Biochemist: The target is the Phage-Barnase-EndoU-ColicinE5/D-RelE like nuclease 2 domain-containing protein from Bacteroidota.

Target sequence: MNTTKSITGKTIRLTDERWLLMVEGHPEMAGHLHDVLLTVAAPDIVLQGSADELLAATYNRADKLLVVVYKETECDGFILTAYFTKRIDKILKRKIVWQK

Starting nanobody: QVQLVESGGGPVEAGGSLRLSCAASGRTSRIVDMAWFRQAPGKEREFLSVLYLDENSTSIADSVKGRFTMSRDPAKITVYLQMNGLKPEDTAVYYCAAATKPPGSFGDNDDEFDDWGQGTQVTVSS

Predicted complex (target, then binder):
Amino acid sequence: MNTTKSITGKTIRLTDERWLLMVEGHPEMAGHLHDVLLTVAAPDIVLQGSADELLAATYNRADKLLVVVYKETECDGFILTAYFTKRIDKILKRKIVWQK
Amino acid sequence: QVQLVESGGGPVEAGGSLRLSCAASGRTSRIVDMAWFRQAPGKEREFLSVLYLDENSTSIADSVKGRFTMSRDPAKITVYLQMNGLKPEDTAVYYCAAATKPPGSFGDNDDEFDDWGQGTQVTVSS
């Protein structure tokens, strides 16, 4: 079990099982667990997902975003998935919830 | 592989209710997320709801929030979509989907759900 804190101060968990499945789906994520947790805690921008989930993003490398999808509940939350993308314009079309 | 079978669709009058079911069989132990989508004629597939199995938590699309509720049978991998206050614009084929890897985002072209049912028709008359 891994935890971090979101920009609203809520504890956000990432189960070991979900982390393993994230890496299976996005092999480029292997070795980036700390980057994922840090992106939720200190994002460059947070965007609205298609439902109630949020997308925390940071510029990890030139011309790429690290995107971490998470959901908050009343008191806590959890990370759903994460990936690197070059399609920055697609991500930034979403509604901005918070920006550094 | 996972097989998904939807049931419970059919005709219903406006304002009425339906409960859709999706039974999963096969290699169900690897399922991480299950979801409901719908597709009306001539429209793109629309995300409705997802259940995160490891967190036992659901998310509902804003377009149906307050009317649709997703739930599961704890004894088996069966999920339900309770649809209340149905409107003619809810007429569509409703699909159940399962993912063995966490999907990137819902409702975008980057759909990562691995397995889909054949769909069940819901027709809402005015």

Structural biologist: Every structure and outcome here is a computed prediction, with no laboratory measurement behind it.

Biochemist: Numbering sequentially along each chain, the first mutant is E55Y+G104A. The nanobody's Glu55, in CDR2, forms a salt bridge with target Arg13 and rests on Phe78. Its Gly104, in CDR3, grazes target Val69, Thr81 and Tyr83. What happens?

Structural biologist: The pair is expected to help, and becomes the reference, the design to beat. Tyr55 lies against target Arg18, Phe78 and Leu80 and hydrogen-bonds to the Ile79 backbone, while Ala104 meets target Tyr83. Covering that largely hydrophobic patch may outweigh the lost salt bridge, though the two edits share the result.

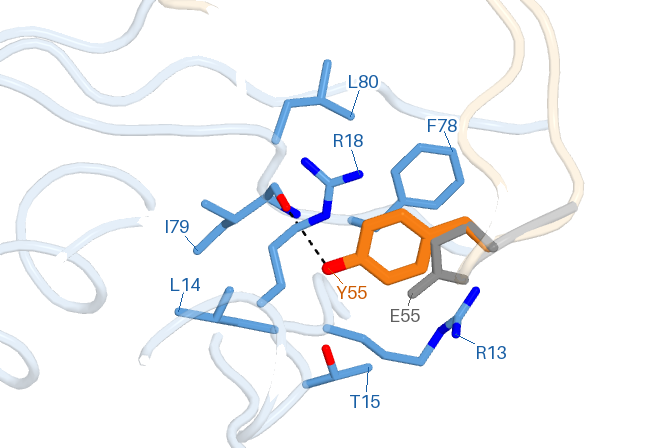
E55Y near target Arg13, Arg18, Phe78, Ile79 and Leu80, with the old side chain gray, the new one orange and target residues blue. Dashes in these pictures mark polar contacts in a single prediction; the description keeps to bonds found in a majority of the models.

Biochemist: What about P103I? Pro103, in CDR3, only brushes target Thr81.

Structural biologist: It is expected to make little difference, so the reference stays. Isoleucine's contact is just as faint, which suggests this side chain has little to grip.

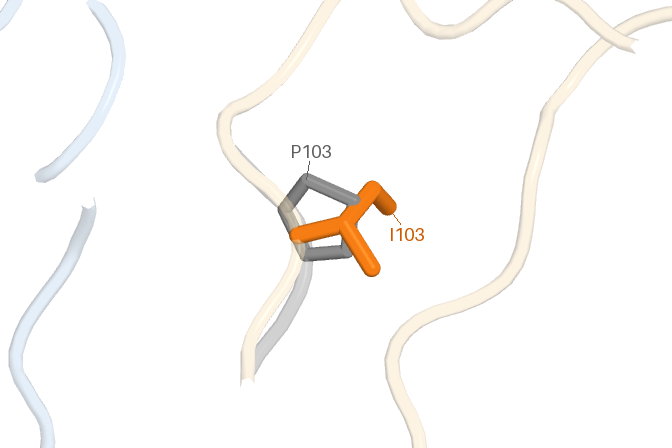
P103I, with no target residue near enough to draw.

Biochemist: S59R replaces a CDR2 serine that hydrogen-bonds to target Asp52.

Structural biologist: That is expected to hurt. Arg59 forms a salt bridge with target Glu53 instead, but Ser57 loses its hydrogen bond to target Lys71, and Tyr55 leaves target Leu80. The long side chain probably unsettles CDR2.

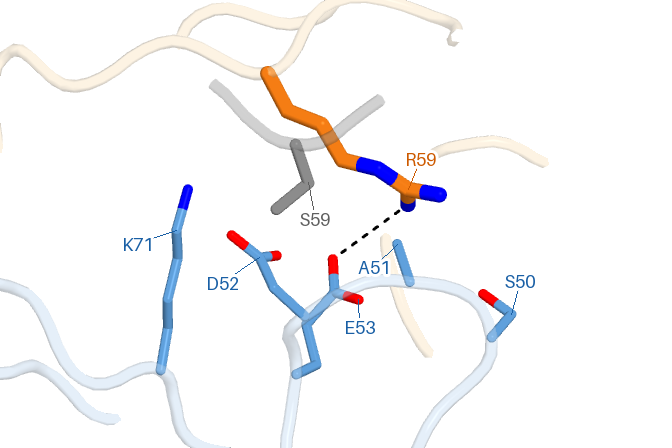
S59R beside target Asp52, Glu53 and Lys71.

Biochemist: And Y55T, at the tyrosine touching target Arg18, Phe78, Ile79 and Leu80?

Structural biologist: This edit is expected to hurt. Of those partners, threonine keeps only Phe78. It seems too short to span the patch or reach the Ile79 backbone.

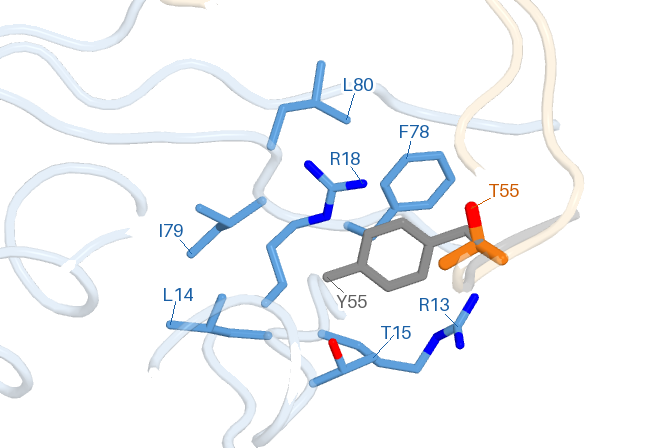
Y55T among target Arg18, Phe78, Ile79 and Leu80.

Biochemist: Y55D+P103L changes that same tyrosine along with the proline that skims target Thr81.

Structural biologist: Together they are expected to hurt badly. The nanobody can't be placed reliably, so there are no contacts to read. I suspect the short, charged aspartate facing a hydrophobic patch, but the leucine may contribute.

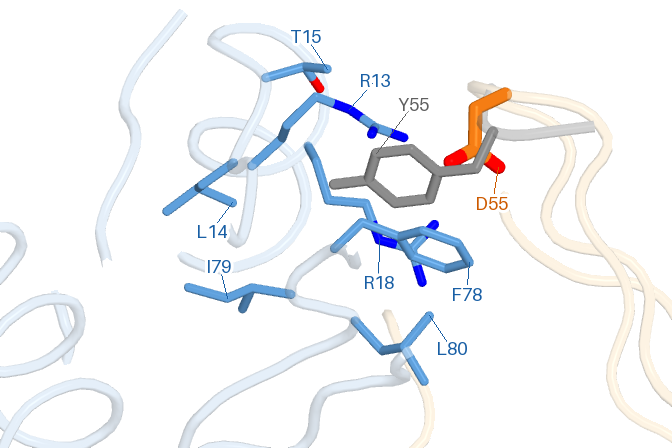
Y55D, with target Arg18, Phe78, Ile79 and Leu80.

Biochemist: How does A104S fare? Ala104 sits against target Tyr83.

Structural biologist: Essentially no change is expected. Serine keeps that contact, so either small side chain appears to fit. We stay with alanine.

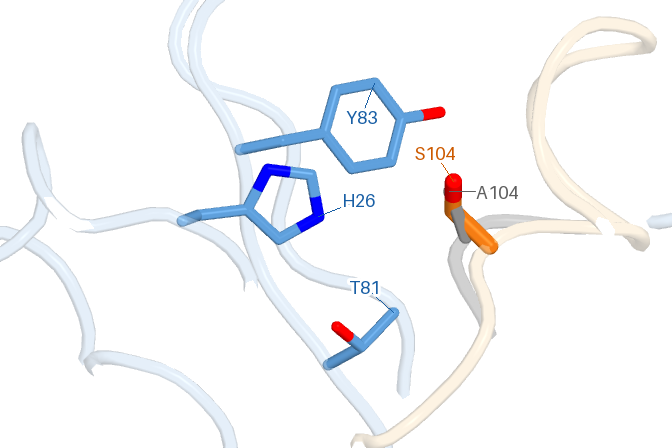
A104S near target His26, Thr81 and Tyr83.

Biochemist: T100R alters a CDR3 threonine in marginal contact with target Leu21.

Structural biologist: It is expected to be neutral and isn't kept. Arginine hardly reaches Leu21 either, and its charge finds no partner on the target, which may be why it adds nothing.

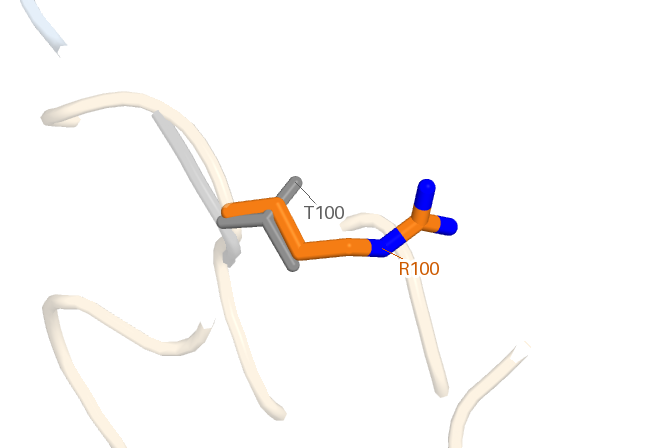
T100R, with no target residue within drawing range.

Biochemist: In CDR1, Arg30 makes a salt bridge with target Glu24. What does R30N do?

Structural biologist: The prediction scarcely moves. Asn30 has no lasting contact with the target, so the bridge seems dispensable, perhaps because water competes well for exposed charges.

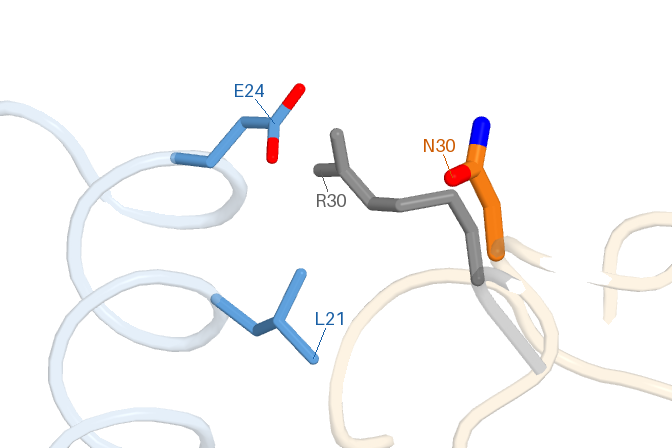
R30N near target Leu21 and Glu24.

Biochemist: And R30S, at the same arginine paired with target Glu24?

Structural biologist: It too is expected to leave things about level. Serine makes no stable contact, supporting the idea that the bridge contributes little. The reference keeps Arg30.

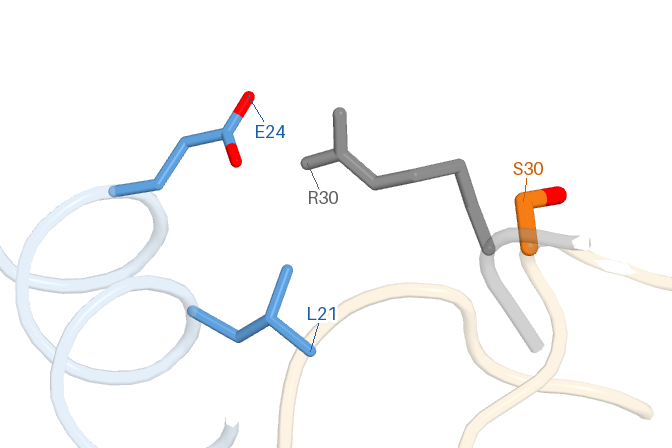
R30S alongside target Leu21 and Glu24.

Biochemist: Y55A returns to the tyrosine that covers target Arg18, Phe78 and Leu80 and bonds to Ile79.

Structural biologist: It is expected to hurt a great deal. Alanine touches only Phe78. With threonine also falling short as a single edit, the tyrosine's broad ring and hydroxyl look central to this interface.

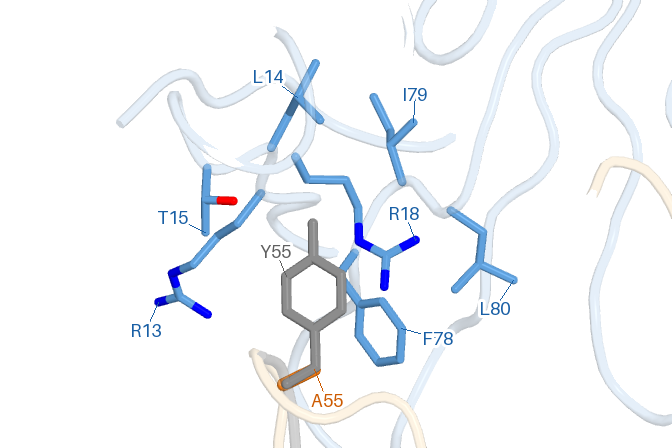
Y55A facing target Arg18, Phe78, Ile79 and Leu80.

Biochemist: Next is Y52L+T58A, both in CDR2. Tyr52 leans on target Phe78 and Leu80, and Thr58 hydrogen-bonds through its backbone to target Lys71.

Structural biologist: The combination is expected to hurt. Ala58 preserves the backbone bond, but Leu52 retains only Leu80, and Tyr55 slips off that residue. Thinner cover of the hydrophobic patch is a plausible cause, though neither edit appears alone.

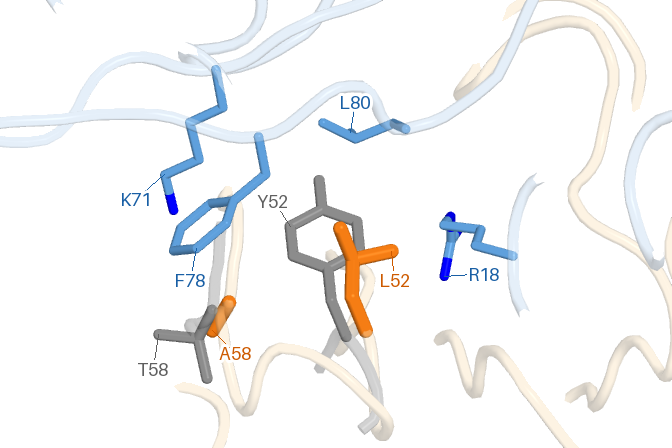
Y52L+T58A, with target Lys71, Phe78 and Leu80.

Biochemist: What of K101T+F106W, in CDR3? Lys101 lies against target Glu24 and Gly25. Phe106 touches target Glu53 and makes a backbone hydrogen bond to Ser50.

Structural biologist: No real shift is expected, and neither edit is kept. Thr101 retains Gly25, and Trp106 contacts target Glu53, Val69 and Leu80 but loses the Ser50 bond. Gains and losses may cancel.

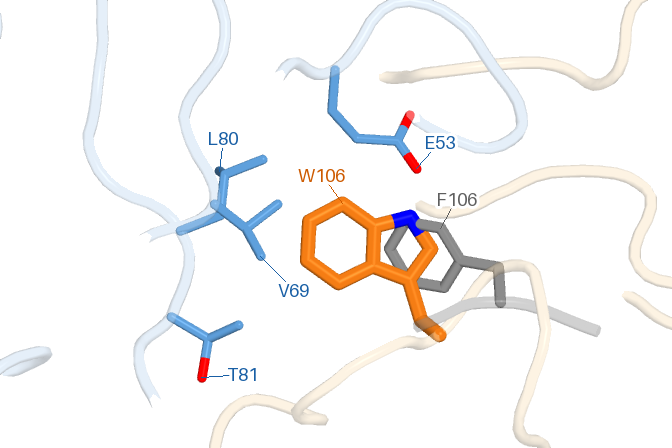
F106W near target Glu53, Val69, Leu80 and Thr81.

Biochemist: Y55I+S59R replaces both the tyrosine on the target's Phe78 and Leu80 patch and the serine bonded to target Asp52.

Structural biologist: This mutant is expected to hurt severely, and no trustworthy binding arrangement emerges. S59R is already unfavorable alone, and isoleucine, though hydrophobic, lacks tyrosine's reach and hydroxyl. Both may contribute.

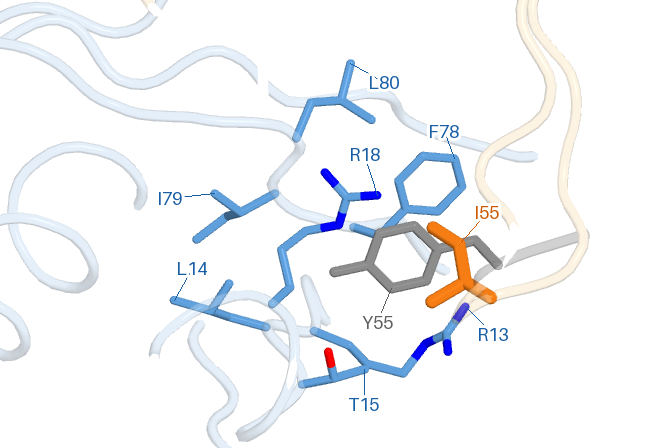
Y55I amid target Arg18, Phe78, Ile79 and Leu80.

Biochemist: And R30L+Y55S? Arg30 pairs with target Glu24, while Tyr55 spans target Arg18, Phe78, Ile79 and Leu80.

Structural biologist: These are expected to hurt heavily, with the nanobody's position left uncertain. Other replacements of Arg30 are tolerated, so losing the tyrosine is the likelier cause, although Leu30 isn't examined separately.

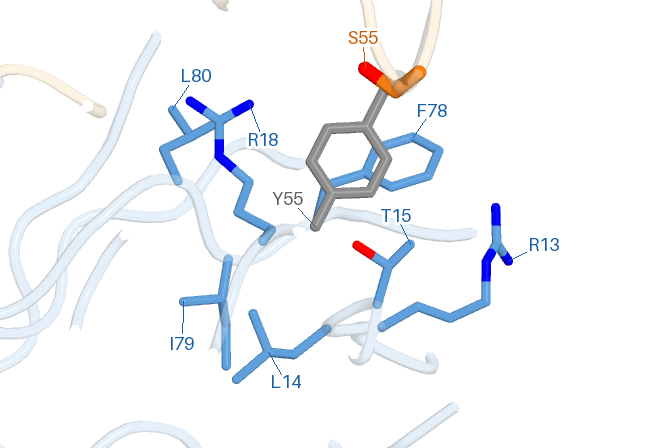
Y55S, with target Arg18, Phe78, Ile79 and Leu80.

Biochemist: G107Y changes a CDR3 glycine with no consistent target contact.

Structural biologist: It is expected to help greatly, and becomes the reference. Tyr107 hydrogen-bonds to target Arg18 and settles against Val69 and Leu80. The loop adjusts too: Pro102 gains a backbone hydrogen bond to target His26, and Phe106 shifts away from target Glu53. The tyrosine probably fills unused space, its ring suiting the aliphatic residues and its hydroxyl the arginine.

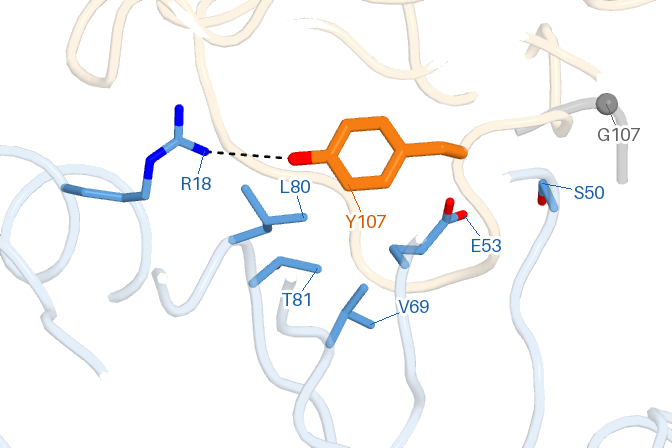
G107Y, with the old binder laid onto the new pose, near target Arg18, Val69, Leu80 and Thr81.

Biochemist: On that reference, what does R30N+F106W do? Arg30 still pairs with target Glu24, and Phe106 now nestles among target Leu55, Lys90, Ile91 and Arg94.

Structural biologist: The pair is expected to hurt. Neither new residue holds a steady target contact, and the nanobody's Asp54 and Tyr55 lose hydrogen bonds to target Thr15. Both edits appeared in neutral mutants earlier, so context seems to matter. Tryptophan once reached target Val69 and Leu80, where Tyr107 now sits, and may have nowhere to fit, though this mutant doesn't isolate it.

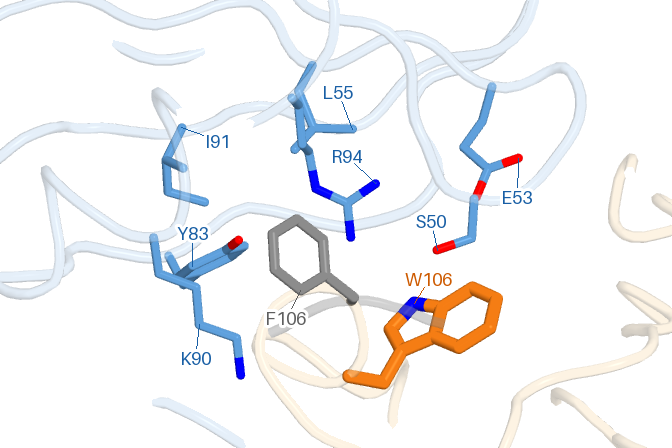
F106W near target Leu55, Lys90, Ile91 and Arg94.

Biochemist: In Y52F+L53G, the nanobody's Tyr52 rests on target Leu80, and its Leu53 just grazes target Arg18.

Structural biologist: That mutant is expected to hurt. Phe52 touches target Phe78 as well as Leu80, and Gly53 remains marginal, so their own contacts don't explain it. Elsewhere, Tyr55 loses target Leu80 and Pro102 loses its bond to target His26. Glycine might loosen CDR2, or the missing hydroxyl might matter.

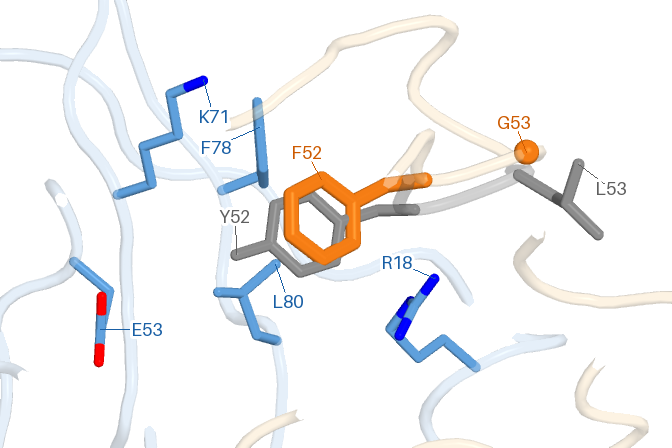
Y52F+L53G, with target Arg18, Phe78 and Leu80.

Biochemist: What about F106P, at the phenylalanine among target Leu55, Lys90, Ile91 and Arg94?

Structural biologist: It is expected to help, and becomes the reference. Pro106 touches target Tyr83 and Arg94. Ala104 gains a backbone hydrogen bond to target His26, Tyr107 reaches target Thr81, and framework Asp62 bonds backbone to backbone with target Ser50. Proline may hold CDR3 in a shape that seats its neighbors better.

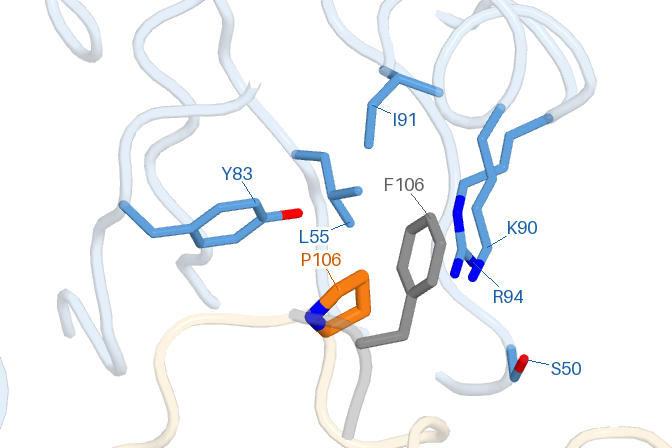
F106P near target Leu55, Tyr83, Lys90, Ile91 and Arg94.

Biochemist: Which design comes out best overall?

Structural biologist: That one, carrying E55Y+G104A+F106P+G107Y. It is predicted to be far better than the start, with a confidently modelled interface.

Final sequence: QVQLVESGGGPVEAGGSLRLSCAASGRTSRIVDMAWFRQAPGKEREFLSVLYLDYNSTSIADSVKGRFTMSRDPAKITVYLQMNGLKPEDTAVYYCAAATKPPASPYDNDDEFDDWGQGTQVTVSS

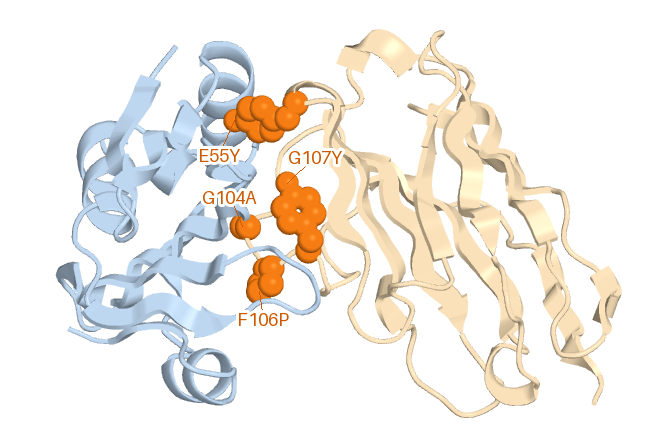
The whole final complex, with the target pale blue, the binder pale orange and side chains that differ from the start as orange spheres.

Biochemist: So what does this target want from a binder?

Structural biologist: The predictions favor tyrosines at binder positions 55 and 107, whose rings cover the target surface around Phe78, Leu80 and Thr81 while they hydrogen-bond to the target's backbone and Arg18. Throughout the successive references, binder Asp33 and Asp54 pair with that arginine, and Pro102 lies on target Leu21 and Met22, though none of these three is varied.

In CDR3, they favor proline at 106 alongside Tyr107, and accept alanine or serine at 104. In CDR2, they favor keeping Ser59 for target Asp52 and, less certainly, Tyr52 and Leu53. Binder positions 30, 100 and 103 tolerate the single edits tried but gain nothing from them. The changes to avoid are smaller, nonaromatic residues at 55, arginine at 59, and probably tryptophan at 106 once Tyr107 is in place.